Substitutions in a nanobody against a blue copper domain protein

The target is a blue (type 1) copper domain-containing protein from Actinomycetes, possibly a single domain of it: MALAAGAGVIMLAACGSTGSAGPAASGGTPAGSMPGMHMPKAAAQPGKAVAANTVAIKNFAFAPAAVTVRVGTTVTWTNTDEEPHTVSATSGPFHSGALINGATYRYTFTKPGQYQYLCTIHPFMHGNVVVTQ

The starting nanobody, numbered sequentially rather than by an antibody scheme: QVQLVESGGGLVQAGGSLRLSCAASGSTFIFNAMGWYRQAPGKQRDFLAVIGSRGNTRYADSVKGRFTISRDNAKNTAYLQMNSLKVEDTAVYYCAAYYESGYPEEYWGQGTQVTVSS

The two are predicted to dock like this:
Amino acid sequence: MALAAGAGVIMLAACGSTGSAGPAASGGTPAGSMPGMHMPKAAAQPGKAVAANTVAIKNFAFAPAAVTVRVGTTVTWTNTDEEPHTVSATSGPFHSGALINGATYRYTFTKPGQYQYLCTIHPFMHGNVVVTQ
Amino acid sequence: QVQLVESGGGLVQAGGSLRLSCAASGSTFIFNAMGWYRQAPGKQRDFLAVIGSRGNTRYADSVKGRFTISRDNAKNTAYLQMNSLKVEDTAVYYCAAYYESGYPEEYWGQGTQVTVSS
Repeated sequence: MALAAGAGVIMLAACGSTGSAGPAASGGTPAGSMPGMHMPKAAAQPGKAVAANTVAIKNFAFAPAAVTVRVGTTVTWTNTDEEPHTVSATSGPFHSGALINGATYRYTFTKPGQYQYLCTIHPFMHGNVVVTQ
Repeated sequence: QVQLVESGGGLVQAGGSLRLSCAASGSTFIFNAMGWYRQAPGKQRDFLAVIGSRGNTRYADSVKGRFTISRDNAKNTAYLQMNSLKVEDTAVYYCAAYYESGYPEEYWGQGTQVTVSS
């Protein structure tokens, strides 16, 4: 069992005002490890779910951000960004892995409920699938 | 070892402008994306803007039209031009950089204080 201790390099430089320089450190800060860090809000308002079974991933967003489908529906995500993205349920059964430009991911919803998901590479990207009856 | 260093913060009057810079060092690659966040005391860290390696962008609604993100891949640097600043923009501003190398990698700066006075 290997413990990976990520050490962030912390250096503060003030431009236009006198600030203290922080000590230099090696390595990058692992995702989600910085104290006080939490996932940014991806959507400003809970919007109405759109009746749709396709979601584009474009400009670091899921479009539509919320969709509603009936039980048994397959939803298709297509990445149209050059950056890789993922479709990963925050507390549910679907996880795509990295989708390169043009790649698709499909998942068939067999149980009613709300399924929140995000991009694990860019955690500010949030989406929701509402599955009815 | 990757380091992100923010600069350009400070005190500014409401209605004014600041330009933040985030210089990355210690990487041999171009980040897939670089972004800016802010955190006021006692509040959640809020997403502001992100820019991909080819210039595609997304902004939070609260700053759209007032803030502009840009990047210079040759300098491995992202910028946040902040115009029409408001007292509620007062926060520590953090830079982030994202890379996918088989698993997600996320890098953060230490932050730079921006204080907007009325």

Every structure, contact and outcome here reflects how a structure prediction model sees the interface, and none comes from an experiment.

The first variant makes N32Q in CDR1 and R54N in CDR2. In the starting design, our initial incumbent, N32 grazes target E83 and P84, while R54 lies against target E82 and forms a salt bridge with it. Predicted binding is greatly reduced. The variant has no reliable placement on the target. Losing a favorable partner for E82 may contribute, but the longer side chain at position 32 could also be responsible.

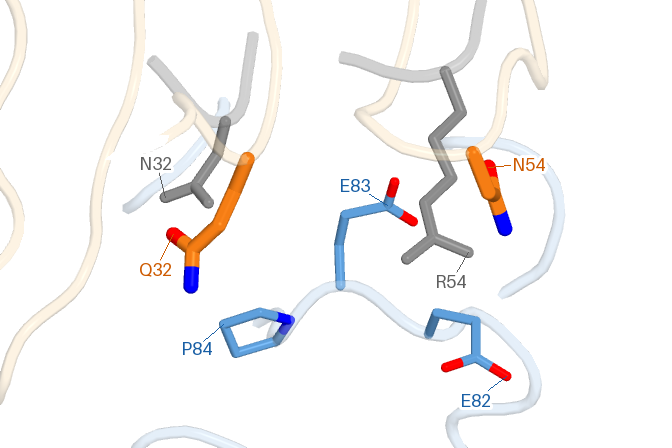
N32Q and R54N near target E82, E83 and P84, with old side chains in gray, new ones in orange and target residues in blue. In every panel, a dashed line is a polar contact in that particular model; the text goes by what most predictions agree on, which may be fewer bonds.

The next variant pairs A33P in CDR1 with V50T in CDR2. Both original residues rest on target F60, and V50 also meets target F124. The pair is predicted to be very harmful. The nanobody docks differently, with P33 against both phenylalanines and T50 only brushing target N59. A hydroxyl may suit this aromatic patch poorly, or proline may distort the binder's backbone.

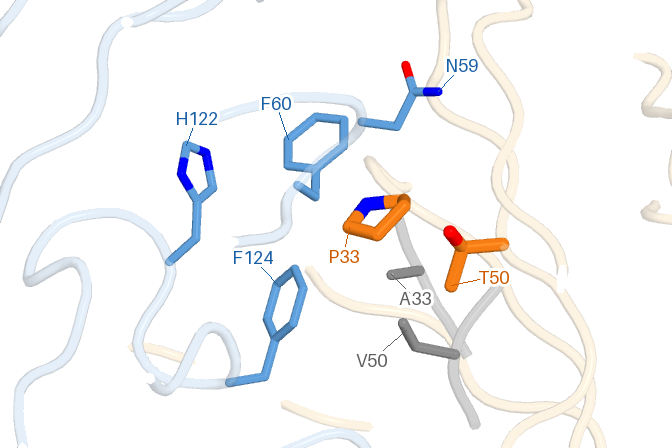
A33P and V50T with target N59, F60, H122 and F124.

N32F and R58F are tried together. Binder N32 has only light contact with target E83 and P84, whereas R58 in CDR2 hydrogen bonds to the backbone of target F60 and lies along F60 and A61. Predicted binding is sharply reduced, and no dependable pose emerges. A phenylalanine side chain cannot replace arginine's hydrogen bond, which is one plausible cause, and added bulk at position 32 is another.

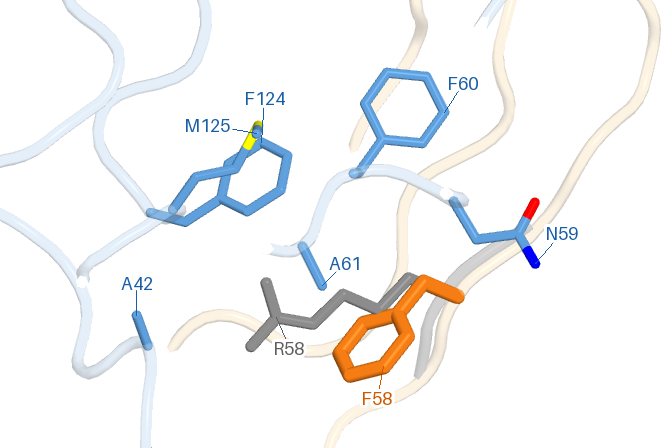
R58F laid onto the incumbent's pose, near target N59, F60, A61 and F124.

E105F changes a CDR3 glutamate that has no consistent contact with the target. The substitution is predicted to be harmless but brings no clear gain, so the starting design stays. In a shifted pose, F105 settles against target T120 and I121, while binder P104 loses its contact with I121. The new packing may simply replace the old.

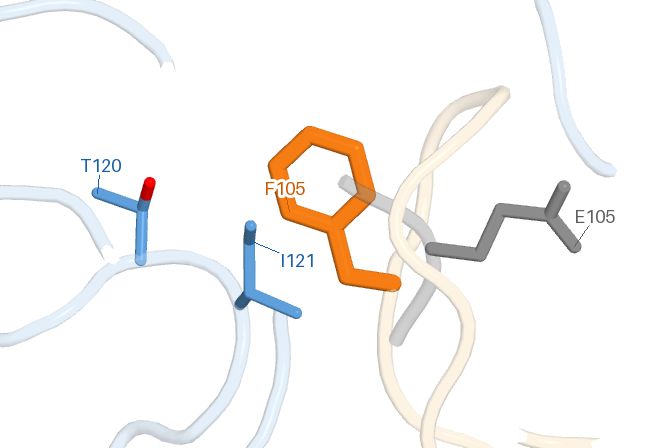
E105F beside target T120 and I121.

V50L and I51Q alter neighbors in CDR2. V50 sits against target F60 and F124, and I51 just reaches F60. This variant is predicted to be strongly harmful, with no well-defined complex. Leucine may be too large for the space that valine fills. Alternatively, since the residue at position 51 usually faces into a nanobody's core, a polar glutamine there may unsettle the loop.

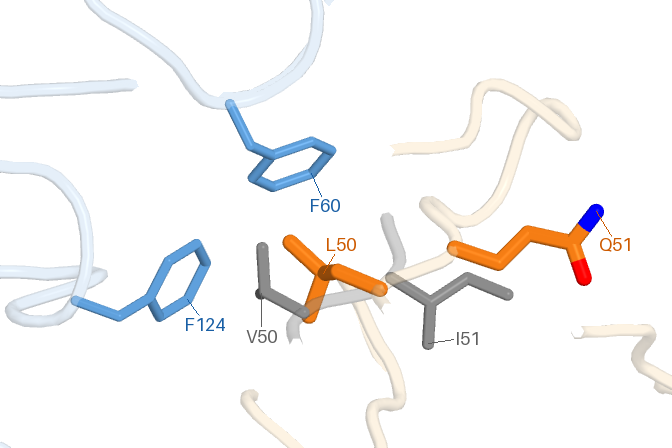
V50L and I51Q with target F60 and F124.

Y98F removes the hydroxyl from a CDR3 tyrosine that leans on target H122 and F124. Predicted binding is greatly reduced, and the nanobody cannot be placed with confidence. Because this is the only substitution, the hydroxyl appears to matter. The contacts do not explain why, as they show no hydrogen bond from it to the target.

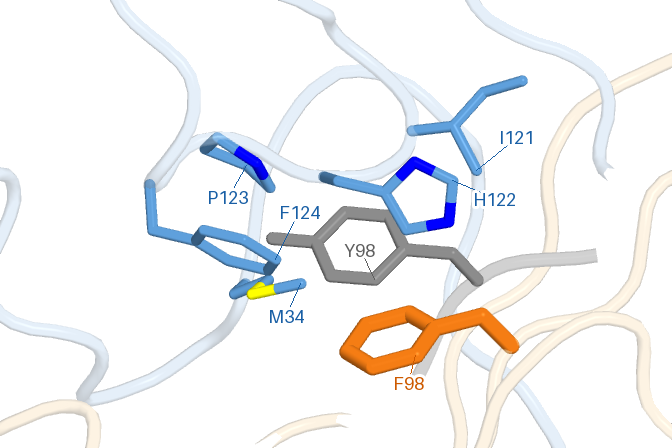
Y98F among target M34, I121, H122, P123 and F124.

G52D and S53D put two aspartates into CDR2. G52 lightly touches target F60 and E83, and S53 skims E83. The substitutions are predicted to be very harmful and leave no trustworthy pose. Charge repulsion is a likely reason, because this loop faces the target's acidic run of D81, E82 and E83. Replacing glycine could also cause crowding.

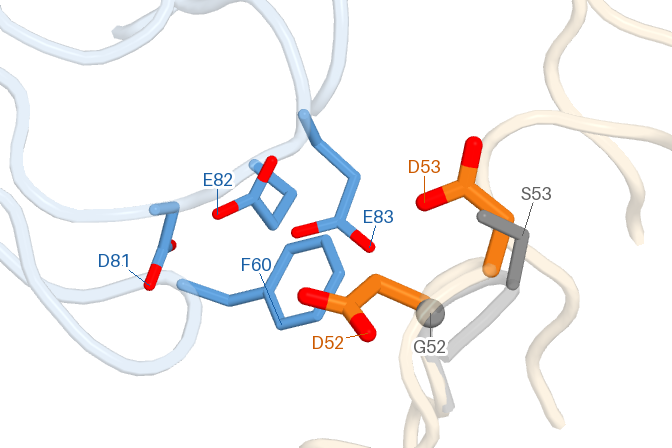
G52D and S53D laid onto the incumbent's pose, by target F60, D81, E82 and E83.

R58V is combined with E106F in CDR3. R58 supplies the hydrogen bond to the backbone of target F60, while E106 sits at the fringe of target T29, P30, A31 and P123. Predicted binding is again heavily reduced, without a reliable pose. Valine has neither the reach nor the hydrogen bond donors of arginine, although its effect cannot be separated from that of the new ring at position 106.

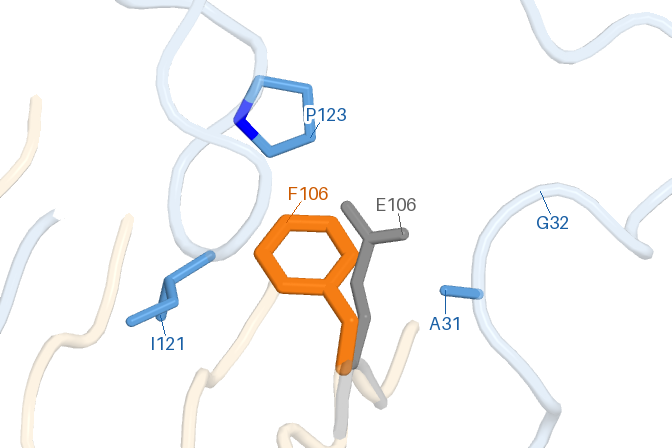
E106F laid onto the incumbent's pose, near target A31, G32, I121 and P123.

R54H is combined with E106L. R54 makes the salt bridge to target E82, and E106 has its faint contacts with target T29 to A31 and P123. Predicted binding is improved, and this variant becomes the incumbent. The pose shifts, with H54 still against E82 but without the salt bridge, and L106 only grazing target G28. The salt bridge is evidently dispensable in this setting. These contacts do not account for the gain, and neither substitution can be credited alone.

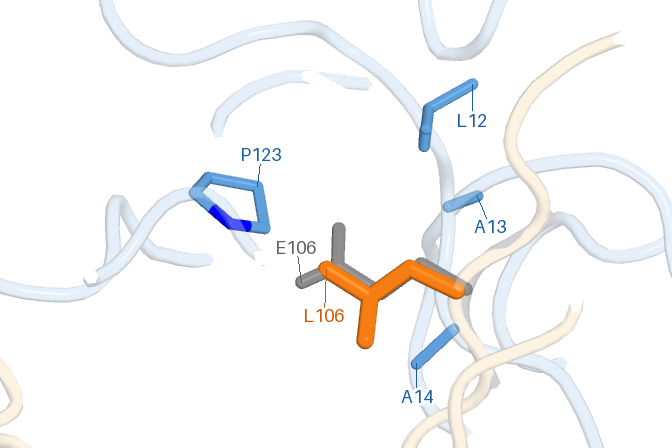
E106L with the earlier binder laid onto the variant's pose, showing target L12, A13, A14 and P123.

On this background, E105D and L106F change adjacent CDR3 residues. E105 now brushes target S26, and L106 brushes target G28. Together they are predicted to be very harmful. D105 finds no lasting partner, and F106 makes only glancing contact with target T29 to A31 and I121. As the pose shifts, binder Y37, Y98 and E100 lose their packing against target P40, F124 and I121, respectively. The cost may therefore come from disturbing the wider interface.

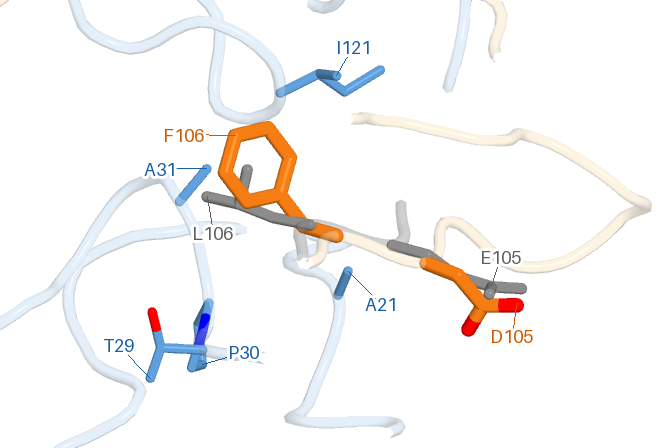
L106F and E105D with the earlier binder laid onto the variant's pose, showing target T29, P30, A31 and I121.

A33G and Y103F each trim a side chain. The methyl of A33 touches target F60, and Y103 in CDR3 hydrogen bonds to target S26. Predicted binding is reduced by a wide margin. Neither new residue keeps a stable contact. In the shifted pose, binder Y37 moves from target P40 to M37 and binder R45 gains a backbone hydrogen bond with target G36, but R58 loses target A61 and Y98 loses target F124. The framework's new contacts apparently cannot make up for what the loops give up.

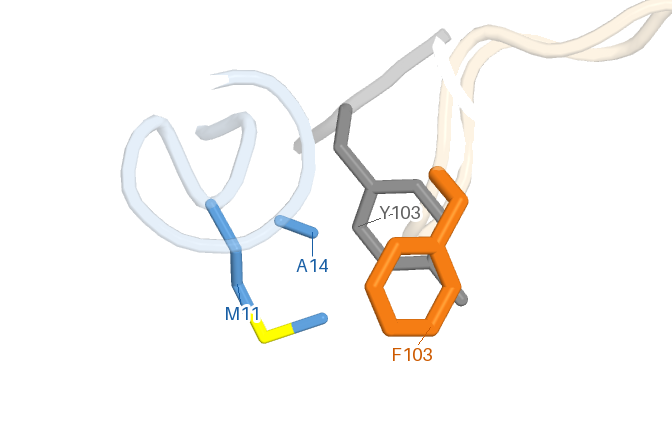
Y103F with the earlier binder laid onto the variant's pose, showing target M11 and A14.

V50Y and E100Y introduce two tyrosines. V50 nestles against target F60 and F124, and E100 in CDR3 lies on target I121. The variant is predicted to be highly harmful, and no convincing pose is found. A tyrosine could well overfill the valine's site. That would agree with the earlier variants at position 50, though each of them also carries a second substitution.

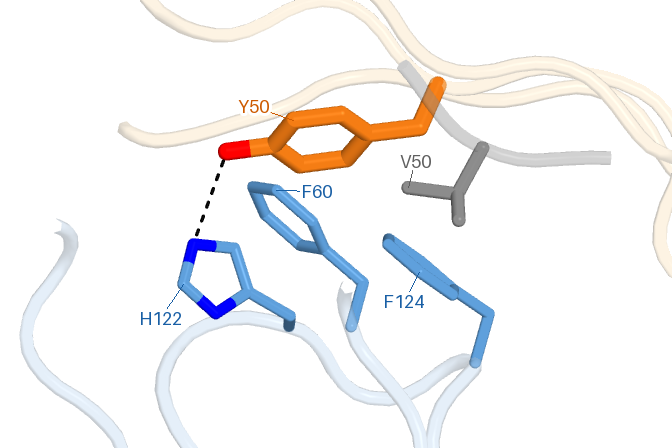
V50Y with target F60, H122 and F124.

L106I moves the branch point of a side chain that only skims target G28. It is predicted to be helpful and joins H54 in a new incumbent. The pose shifts so that I106 packs against target A31 and P123 and forms a backbone-to-backbone hydrogen bond with target T29. Binder P104 gains a similar bond with target A31, binder Q1 meets target S26, and binder Y37 trades target P40 for M37. Leucine and isoleucine are alike in size and hydrophobicity, so shape is the likely cause: branching close to the backbone favors an extended conformation suited to such pairing.

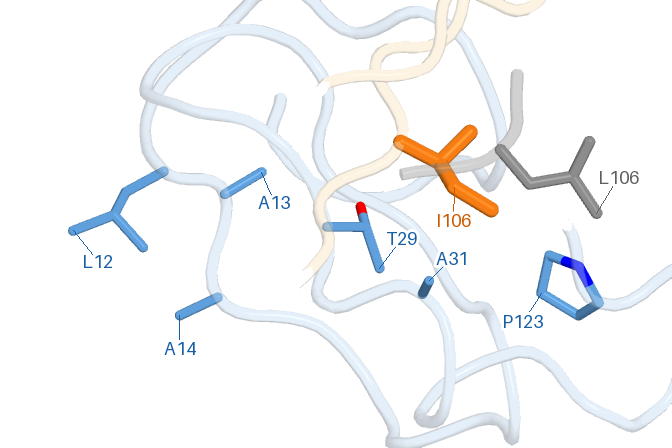
L106I with target L12, A13, A14, T29, A31 and P123.

R58S and Y98W shrink one side chain and enlarge another. R58 holds target F60 and A61 through packing and its hydrogen bond, and Y98 contacts target H122 and F124. Predicted binding is greatly reduced. The nanobody adopts a different pose, in which S58 hydrogen bonds to the backbone of target E82 and W98 lies on target P84, A98 and I121. Both find partners, but the relocation suggests that one or both fit the original arrangement poorly.

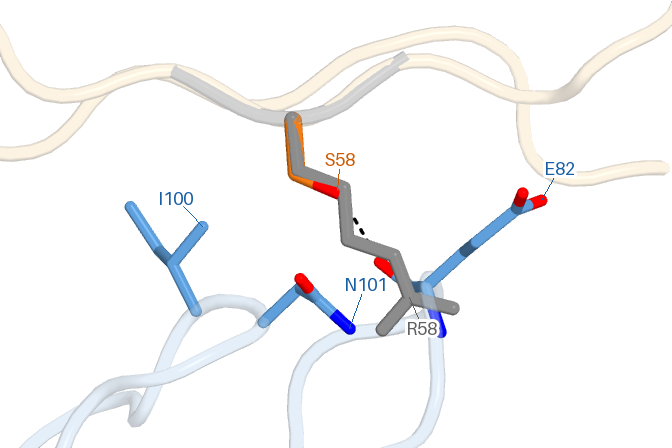
R58S with the earlier binder laid onto the variant's pose, showing target E82, I100 and N101.

H54D replaces the CDR2 histidine that rests against target E82. This single substitution is predicted to be very harmful, leaving the binding mode uncertain. Aspartate would put a negative charge beside target E82 and E83, so repulsion is the natural inference. It fits the acceptance of arginine and histidine here, and the result with aspartates at binder positions 52 and 53.

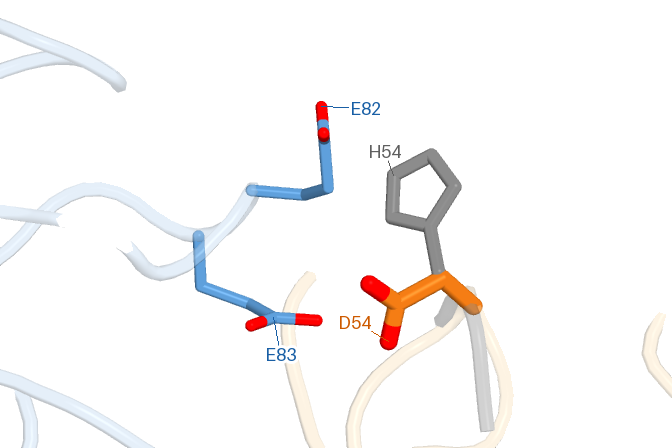
H54D laid onto the incumbent's pose, beside target E82 and E83.

F29R in CDR1 comes with E100F in CDR3. F29 has no persistent target contact, and E100 touches target I121. Predicted binding is improved, and both substitutions pass into the incumbent. R29 also lacks a steady partner, while F100 spreads across target P84, A98 and I121. The pose shifts, and binder Q1 and P104 give up their contacts with target S26 and A31, respectively. Covering a nonpolar patch with a ring in place of a carboxylate is a plausible source of the gain, but an indirect contribution from R29 cannot be excluded.

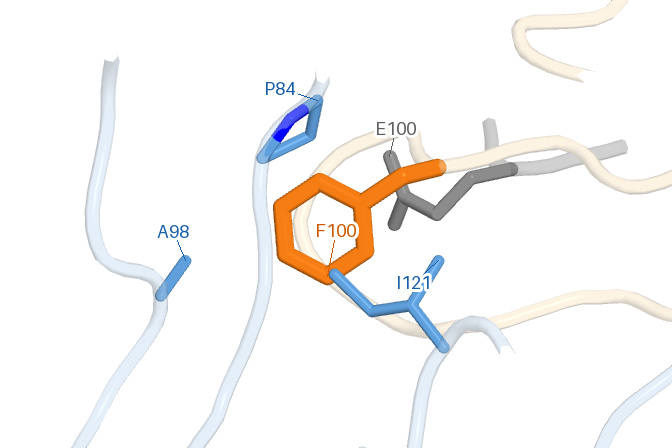
E100F with target P84, A98 and I121.

A33L enlarges the CDR1 alanine that sits against target F60. Predicted binding is severely reduced, with no reliable pose, and the incumbent stays. Leucine is nonpolar like alanine, so the likelier problem is a lack of room beside the target's ring.

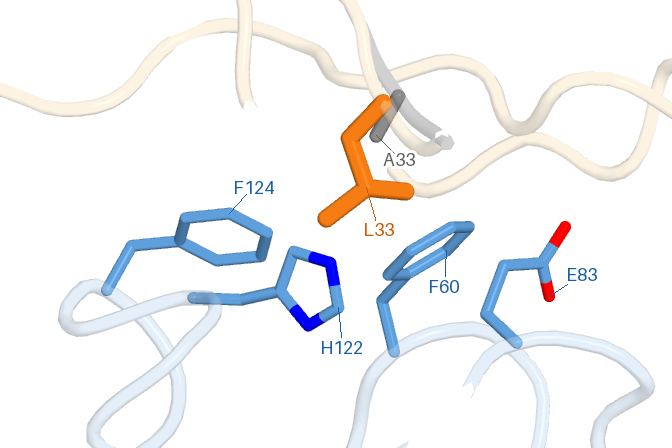
A33L laid onto the incumbent's pose, among target F60, E83, H122 and F124.

The best design overall carries F29R, R54H, E100F and E106I, and has a confidently modelled interface with predicted binding greatly improved over the start: QVQLVESGGGLVQAGGSLRLSCAASGSTRIFNAMGWYRQAPGKQRDFLAVIGSHGNTRYADSVKGRFTISRDNAKNTAYLQMNSLKVEDTAVYYCAAYYFSGYPEIYWGQGTQVTVSS

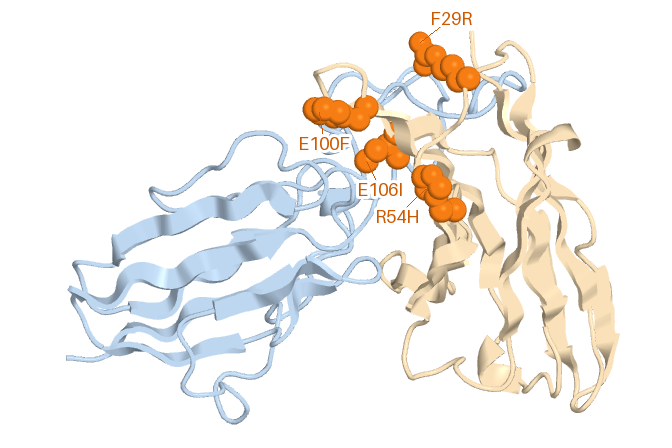
The whole final complex, with the target in pale blue, the binder in pale orange and side chains that differ from the start as orange spheres.

The predictions favor a binder that fits closely around target F60 and F124, using a small alanine at position 33, a compact valine at 50 and framework F47. Binder Y98 meets target H122 and F124 and should keep its hydroxyl. Binder R58 offers a long side chain that both packs and hydrogen bonds to the backbone of target F60. Every variant that alters position 33, 50, 58 or 98 has much weaker predicted binding, although only A33L and Y98F isolate the effect.

Facing target E82 and E83, the predictions favor histidine or arginine at binder position 54, with N56 hydrogen bonding to E83. In CDR3 they favor isoleucine at 106 against target P123, and the best design adds phenylalanine at 100 over target P84, A98 and I121, with P104 on target T120 and I121. Binder N32 and Q44 round out that interface with hydrogen bonds to target H122 and H38, respectively, and binder R45 lies against target M37. The things to avoid are acidic residues at binder positions 52 to 54, changes in side chain size next to target F60, and new contacts that come at the expense of the packing around target F60 and F124.